# Nanobody mutants against a high-potential iron-sulfur protein

The target is a high-potential iron-sulfur protein from Comamonadaceae.

Target sequence: MVDEKEPQAVTLSYVSDASRVDKTKFPAYAAGSRCSTCALYQGAPSDASGPCPLFQGKRVAASGWCSAWAKKA

Starting nanobody, numbered sequentially along the chain: QVQLQESGGGLVQPGGSLRLSCAASGSFLLRTWKGWYRQDPGKGRELVALIGTQHKHVYAGSVKGRFTISRDNAKNTVYLEMSSLKPEDTAVYYCNAVRNIIYSLFYSFWGQGTQVTVSS

Modelled complex:
Amino acid sequence: MVDEKEPQAVTLSYVSDASRVDKTKFPAYAAGSRCSTCALYQGAPSDASGPCPLFQGKRVAASGWCSAWAKKA
Amino acid sequence: QVQLQESGGGLVQPGGSLRLSCAASGSFLLRTWKGWYRQDPGKGRELVALIGTQHKHVYAGSVKGRFTISRDNAKNTVYLEMSSLKPEDTAVYYCNAVRNIIYSLFYSFWGQGTQVTVSS
């Protein structure tokens, strides 16, 4: 599991719960933006966590978020 | 298959500048995340800069204000412009691209690495 305090998580502003996104830092943040809705997330729909290639395959929380979040095409 | 070729590394004095290039072969990925990572011996790779979809840019705090990531879609190339270099920036720098092929399938591509050495 990715730790929010590890250097890469800090760089990406990763949080394990999207409710803790700092909206003053990320004013374009929109509801529903979380790892489970991200184009790069590799977890199954029912999983609580899944692999993310931005963390070299380490697991991120499905309810989490990072500043590199991208909508699925 | 996408292949990534880094260039532009080398030896530079503190305060100097370098421009790293990462040329992608094959078709350019329209909805990809491209970036630069660096690695000291015996450590994991650290994200330095990322350019994603919709012009999102992410920088490590230690390089913000000194490094600039950019892309040239016509040349299938990603750049890292590094200025005000410090000895702690010494590392092997890797280009990475993540390609979304189809639902649930992702490919992550890495270059071979280019050495950046900042020595006083």
């Amino acid at each position: 599991m990715v730790d929010e305090k590890e250097p890469q998580a800090v760089t990406l502003s990763y949080v394990s719960d999207a409710s803790r996104v700092d909206k003053t830092k990320f004013p374009a943040y929109a509801a529903g933006s979380r790892c489970s809705t991200c184009a790069l997330y590799q977890g199954a729909p029912s999983d609580a966590s899944g692999p993310c290639p931005l963390f070299q395959g380490k697991r991120v929380a499905a309810s989490g978020w990072c500043s590199a979040w991208a909508k699925k095409a | 298959q996408v292949q990534l070729q880094e260039s532009g590394g080398g030896l530079v004095q503190p305060g100097g500048s370098l421009r790293l290039s990462c040329a992608a072969s094959g078709s350019f990925l329209l909805r990809t995340w491209k970036g630069w990572y660096r690695q000291d011996p015996g450590k994991g790779r650290e994200l330095v800069a990322l350019i994603g979809t919709q012009h999102k840019h992410v920088y490590a705090g230690s390089v913000k204000g000194r490094f600039t990531i950019s892309r040239d879609n016509a040349k299938n190339t990603v750049y890292l412009e590094m200025s005000s270099l410090k000895p702690e920036d010494t590392a092997v720098y890797y280009c990475n691209a993540v390609r979304n092929i189809i639902y649930s399938l992702f490919y992550s591509f890495w270059g071979q690495g280019t050495q950046v050495t900042v020595s006083s």

All structures and binding effects are computed predictions, not experimental measurements.

## Mutant 1: L50E/Y59S

Binder residues L50 and Y59, in CDR2, have no assignable contacts because the starting nanobody lacks a reliable pose. Predicted affinity after L50E/Y59S is reduced. The mutant's placement is also uncertain, so contacts offer no explanation.

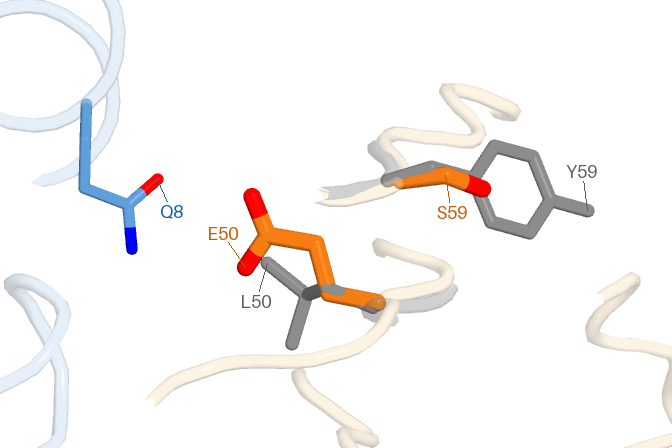
L50E/Y59S near target Q8, with the parent overlaid on the mutant's pose; old side chains are gray, new ones orange and target residues blue. Each close-up shows one of several predicted models, with close polar atoms joined by dashes; some don't hold up in repeat predictions, and the text doesn't count them.

## Mutant 2: R31V

Binder R31, in CDR1, likewise has no defined partner. Where R31V is made, modelled affinity is essentially preserved. The pose remains unresolved, and the starting sequence stays the parent.

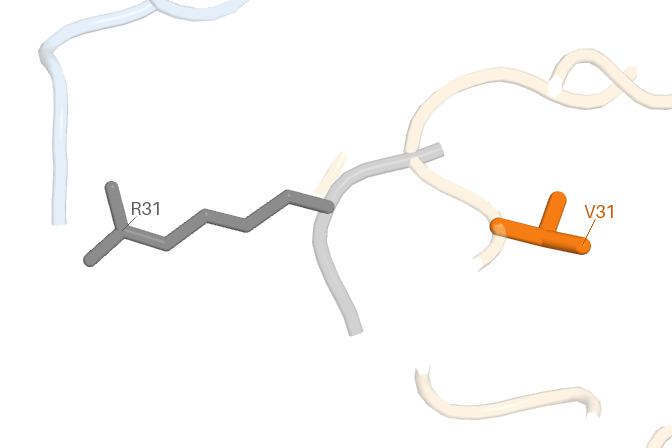
R31V, with the parent overlaid on the mutant's pose and no target residue near enough to draw.

## Mutant 3: V98F

This mutation puts an aromatic ring in place of binder V98, a CDR3 residue with no established contacts. Per the model, binding moves neither up nor down appreciably. No dependable pose emerges, and the mutation is dropped.

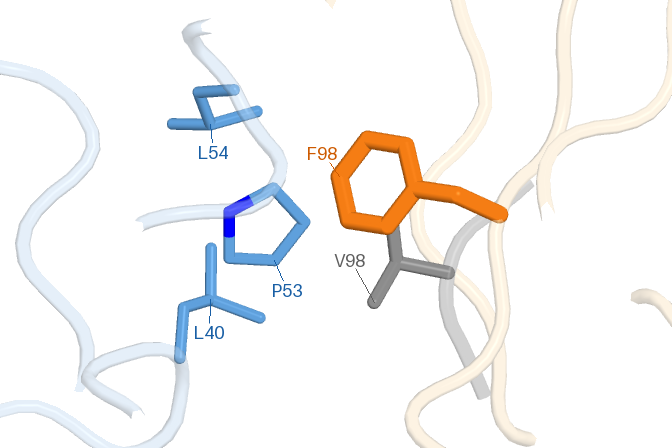
V98F with target L40, P53 and L54.

## Mutant 4: T53I/V58M

Binder T53 and V58 lie in CDR2 of the still unplaced parent. Compared with that sequence, T53I/V58M produces much tighter predicted binding. A defined pose appears, with I53 against target A70 and M58 against target L12, S67 and A68. Larger nonpolar side chains plausibly anchor the loop on this mostly hydrophobic surface, although their separate contributions are unknown. This mutant becomes the parent sequence.

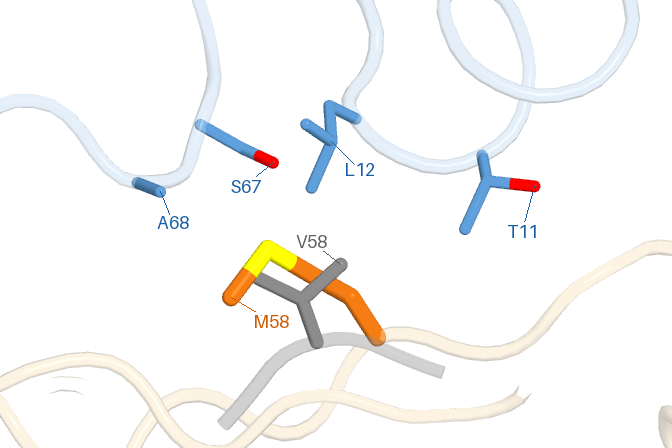
V58M with target T11, L12, S67 and A68.

## Mutant 5: V98I

Binder V98 now rests against target L40 and P53. From what the model says, V98I likely enhances binding. Isoleucine keeps these partners and also reaches target L54, suggesting that its extra carbon fills the hydrophobic patch more completely. V98I is carried forward.

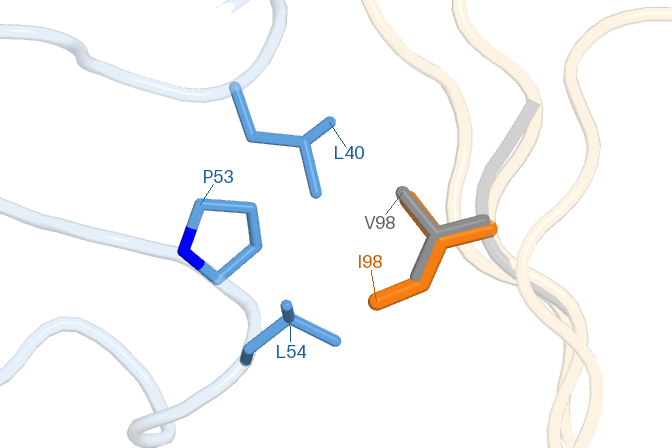
V98I with target L40, P53 and L54.

## Mutant 6: R31L/Y59R

Binder R31 lies against target A73, while Y59 grazes target T11. R31L/Y59R makes for a much worse predicted binder. The complex no longer has a reliable pose, and either the charge removed from CDR1 or that added to CDR2 could be responsible.

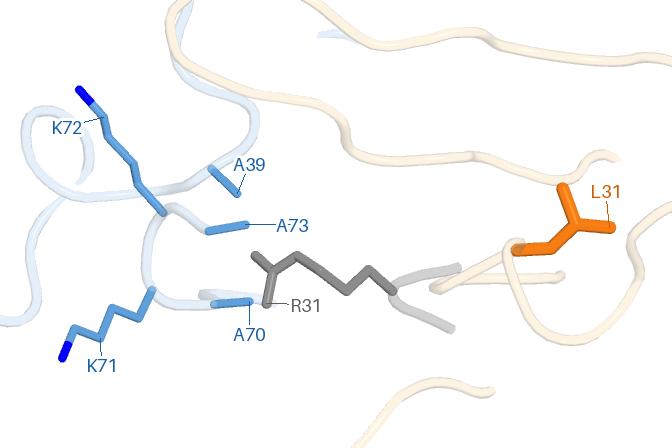
R31L overlaid on the parent's pose, with target A39 and A70 to A73.

## Mutant 7: Y103V/F106I

In the binder's CDR3, Y103 brushes target A39, K72 and A73, and F106 covers target L40, Q42 and P53. Computed affinity after Y103V/F106I is reduced. V103 only skims A73, and I106 keeps only L40. Binder I98 also loses target L40, N100 loses A39, and S104 loses its backbone hydrogen bond to Q42. One or both rings may therefore help seat the whole loop.

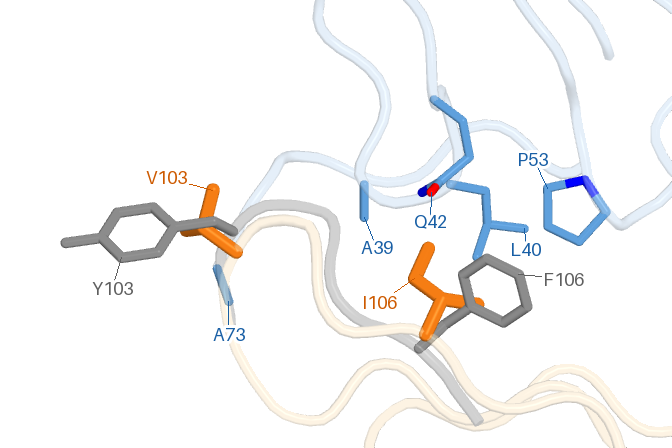
Y103V/F106I with target A39, L40, Q42, P53 and A73.

## Mutant 8: L50K

Binder L50 makes only light contact with target L12, L54 and A68. Where L50K is made, predicted affinity falls sharply. The pose becomes uncertain, probably because a charged group is poorly accommodated among these nonpolar residues.

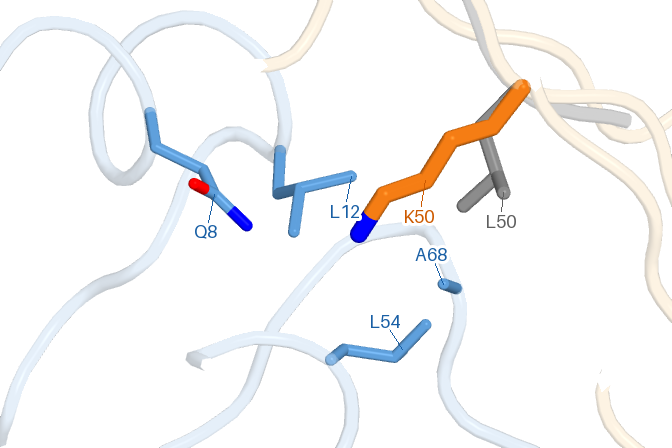
L50K overlaid on the parent's pose, with target Q8, L12, L54 and A68.

## Mutant 9: L50I/F106W

Binder L50 borders target L12, L54 and A68, and F106 sits on target L40, Q42 and P53. Per the model, binding after L50I/F106W moves steeply downward. No reliable pose survives. Both mutations preserve hydrophobicity, so shape may be the problem, whether isoleucine's branching or tryptophan's bulk.

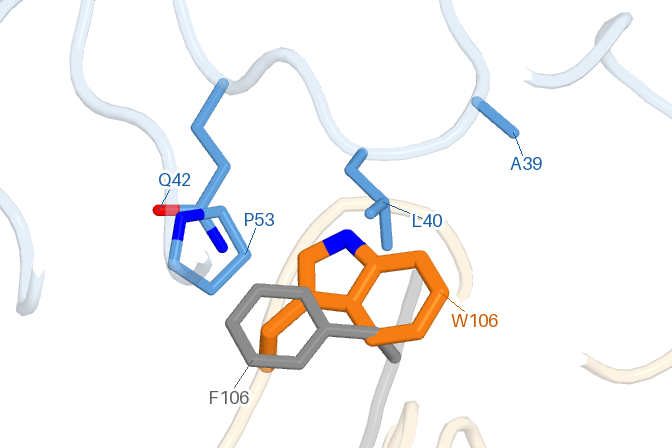
F106W with target A39, L40, Q42 and P53.

## Mutant 10: W33Y/F106Y

Binder W33, in CDR1, contacts target L40, L54 and A70 and hydrogen-bonds to the A68 backbone, while F106 meets target L40, Q42 and P53. Compared with the parent sequence, W33Y/F106Y produces far looser modelled binding. Y33 retains the hydrogen bond but trades packing against A70 for A68. Y106 loses L40, and binder N100 loses target A39. The smaller ring at position 33 may fit less well, though this pair alone cannot establish that.

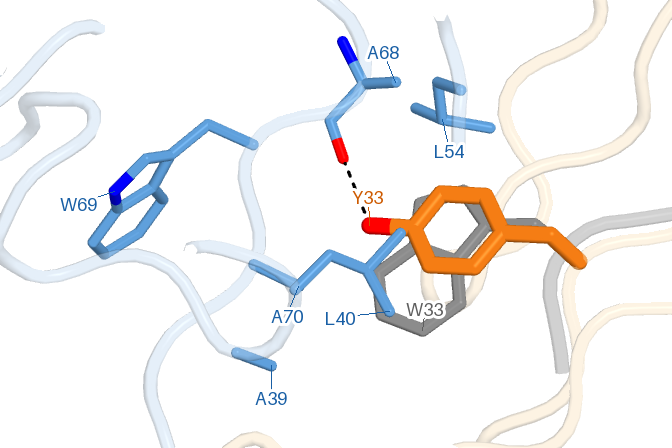
W33Y with target A39, L40, L54, A68, W69 and A70.

## Mutant 11: L50W

This mutation enlarges binder L50, which lightly touches target L12, L54 and A68. From what the model says, L50W likely diminishes binding greatly. The mutant cannot be placed with confidence. Together with L50K, this suggests a confined nonpolar space that tolerates neither bulk nor charge.

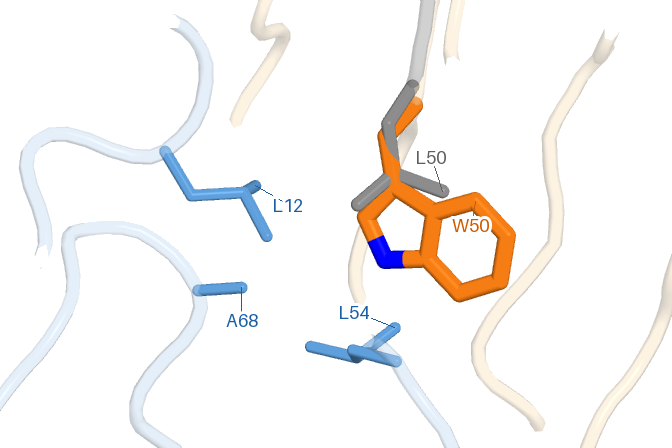
L50W with target L12, L54 and A68.

## Mutant 12: R31I/S104Y

Binder R31 adjoins target A73, and the backbone of S104, in CDR3, hydrogen-bonds to target Q42. R31I/S104Y makes for a far worse binder in the prediction. The pose is unresolved. Tyrosine might crowd the backbone pairing, but its effect cannot be separated from the loss of arginine.

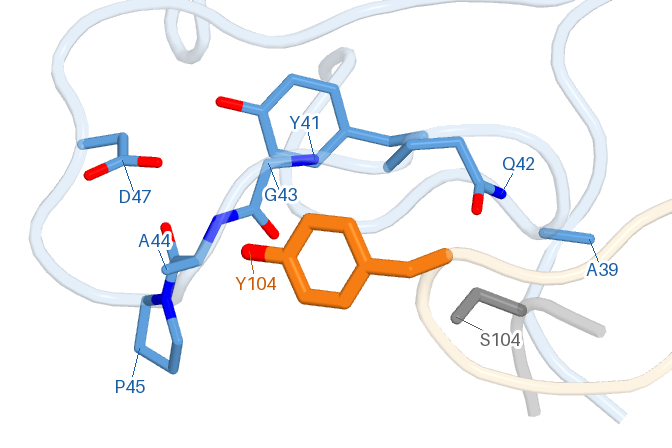
S104Y overlaid on the parent's pose, with target A39, Y41 to P45 and D47.

## Mutant 13: R31V

R31V is now made in a parent where binder R31 contacts target A73. Predicted affinity after this mutation is greatly reduced. The defined pose disappears, so arginine's length or charge probably matters near the end of the target chain, consistent with the mutants containing R31L and R31I. The same mutation was presumably neutral earlier because there was no settled interface to disrupt.

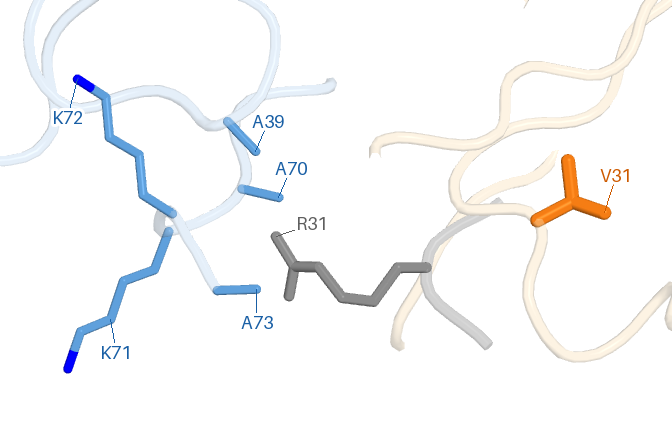
R31V overlaid on the parent's pose, with target A39 and A70 to A73.

## Mutant 14: I53L

Binder I53 sits against target A70. Where I53L is made, computed affinity is about preserved. Leucine keeps this contact, although binder F106 loses target L40. Either branched nonpolar side chain seems adequate over the small alanine, and the parent retains I53.

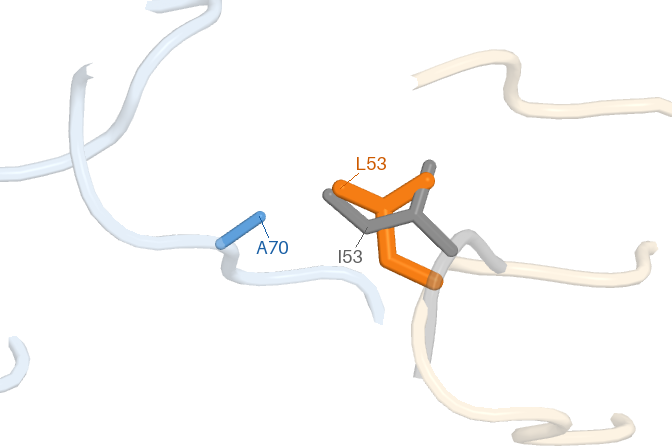
I53L with target A70.

## Mutant 15: K56R/S104N

Binder K56, in CDR2, lies along target F26, and S104 bonds through its backbone to target Q42. Per the model, binding after K56R/S104N moves upward. R56 keeps F26, contacts target S67 and hydrogen-bonds to its backbone. N104 retains the Q42 bond and adds one to the backbone of target Y41. Both side chains appear to satisfy exposed main-chain groups, though neither is tested alone. This mutant becomes the parent sequence.

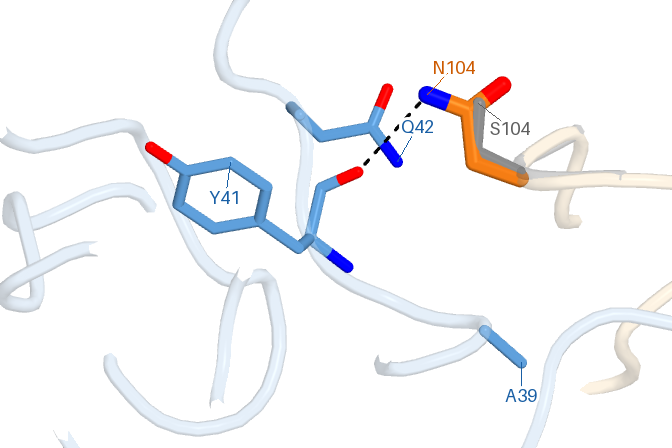
S104N with target A39, Y41 and Q42.

## Mutant 16: F106Y

Binder F106 still spans target L40, Q42 and P53. Compared with the parent sequence, F106Y produces roughly equivalent predicted binding. Tyrosine keeps the same partners, so its hydroxyl seems tolerated but unhelpful, and F106 stays. This points to W33Y as the likelier cause of the loss in mutant 10, although the parents differ.

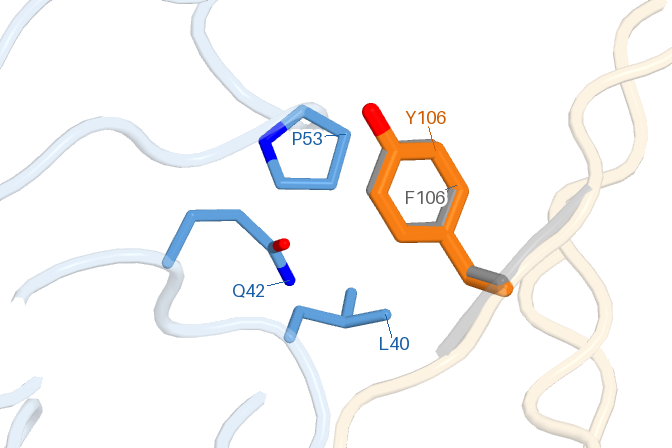
F106Y with target L40, Q42 and P53.

## Mutant 17: M58S/Y103V

Binder M58 contacts target L12, S67 and A68, and Y103 now shares a main-chain hydrogen bond with target A73. From what the model says, M58S/Y103V likely diminishes binding. S58 hydrogen-bonds to S67 but gives up methionine's packing, and V103 merely grazes A73. Binder L50 gains packing with target L54, but I98 loses L40, N100 loses A39, and N104 loses its bond to Y41. Similar CDR3 losses in mutant 7 suggest, without proving, that Y103 supports the loop.

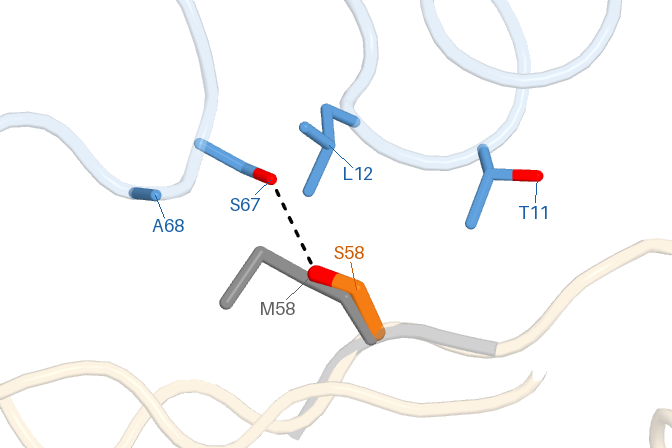
M58S with target T11, L12, S67 and A68.

## Mutant 18: F106Y/Y107D

Binder F106 lies on target L40, Q42 and P53, whereas its CDR3 neighbor Y107 has no persistent target contact. F106Y/Y107D makes for an essentially unchanged binder in the model. Y106 keeps the same partners and D107 acquires none, which probably explains why the charge is tolerated. Neither mutation is kept.

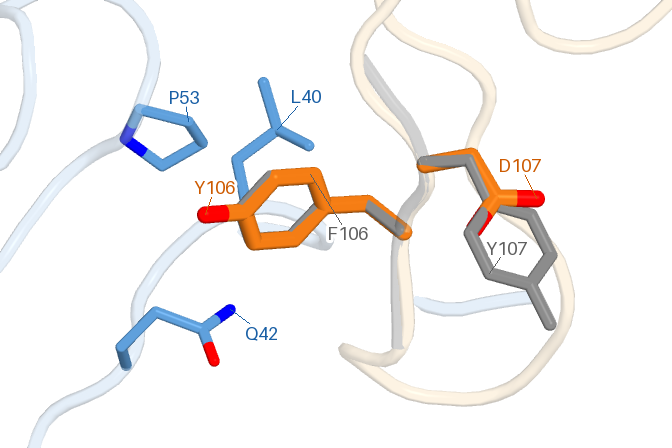
F106Y/Y107D with target L40, Q42 and P53.

## Final sequence: T53I/K56R/V58M/V98I/S104N

The best design is mutant 15, which has a confidently modelled interface and is predicted to bind far better than the starting nanobody.

Final sequence: QVQLQESGGGLVQPGGSLRLSCAASGSFLLRTWKGWYRQDPGKGRELVALIGIQHRHMYAGSVKGRFTISRDNAKNTVYLEMSSLKPEDTAVYYCNAIRNIIYNLFYSFWGQGTQVTVSS

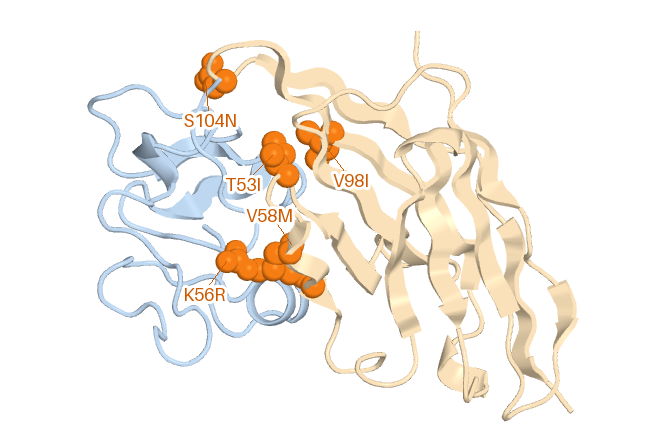
The final complex, with the target pale blue, the binder pale orange and mutated side chains as orange spheres.

## What the predictions favor

The predictions favor well-fitted hydrophobic side chains across the target's nonpolar surface. Around target L40, P53 and L54, these are binder tryptophan at 33, isoleucine at 98, and phenylalanine or tyrosine at 106. Isoleucine or leucine at 53 covers target A70, and methionine at 58 covers L12, S67 and A68. Framework L47, which is never varied, contacts target Q8, T11 and L12.

Hydrogen bonds to the target backbone complete the modelled interface: binder R31 to K71, W33 to A68, R56 to S67, Y103 to A73, and N104 to Y41 and Q42. Long, basic arginine suits positions 31 and 56, and a compact polar residue suits 104. Binder N100 adds packing against target A39.

The predictions disfavor aliphatic replacements for binder R31 and charge or bulk at L50, despite the latter's light contacts. Shrinking W33, M58, Y103 or F106 also looks unfavorable, though that evidence comes only from paired mutations.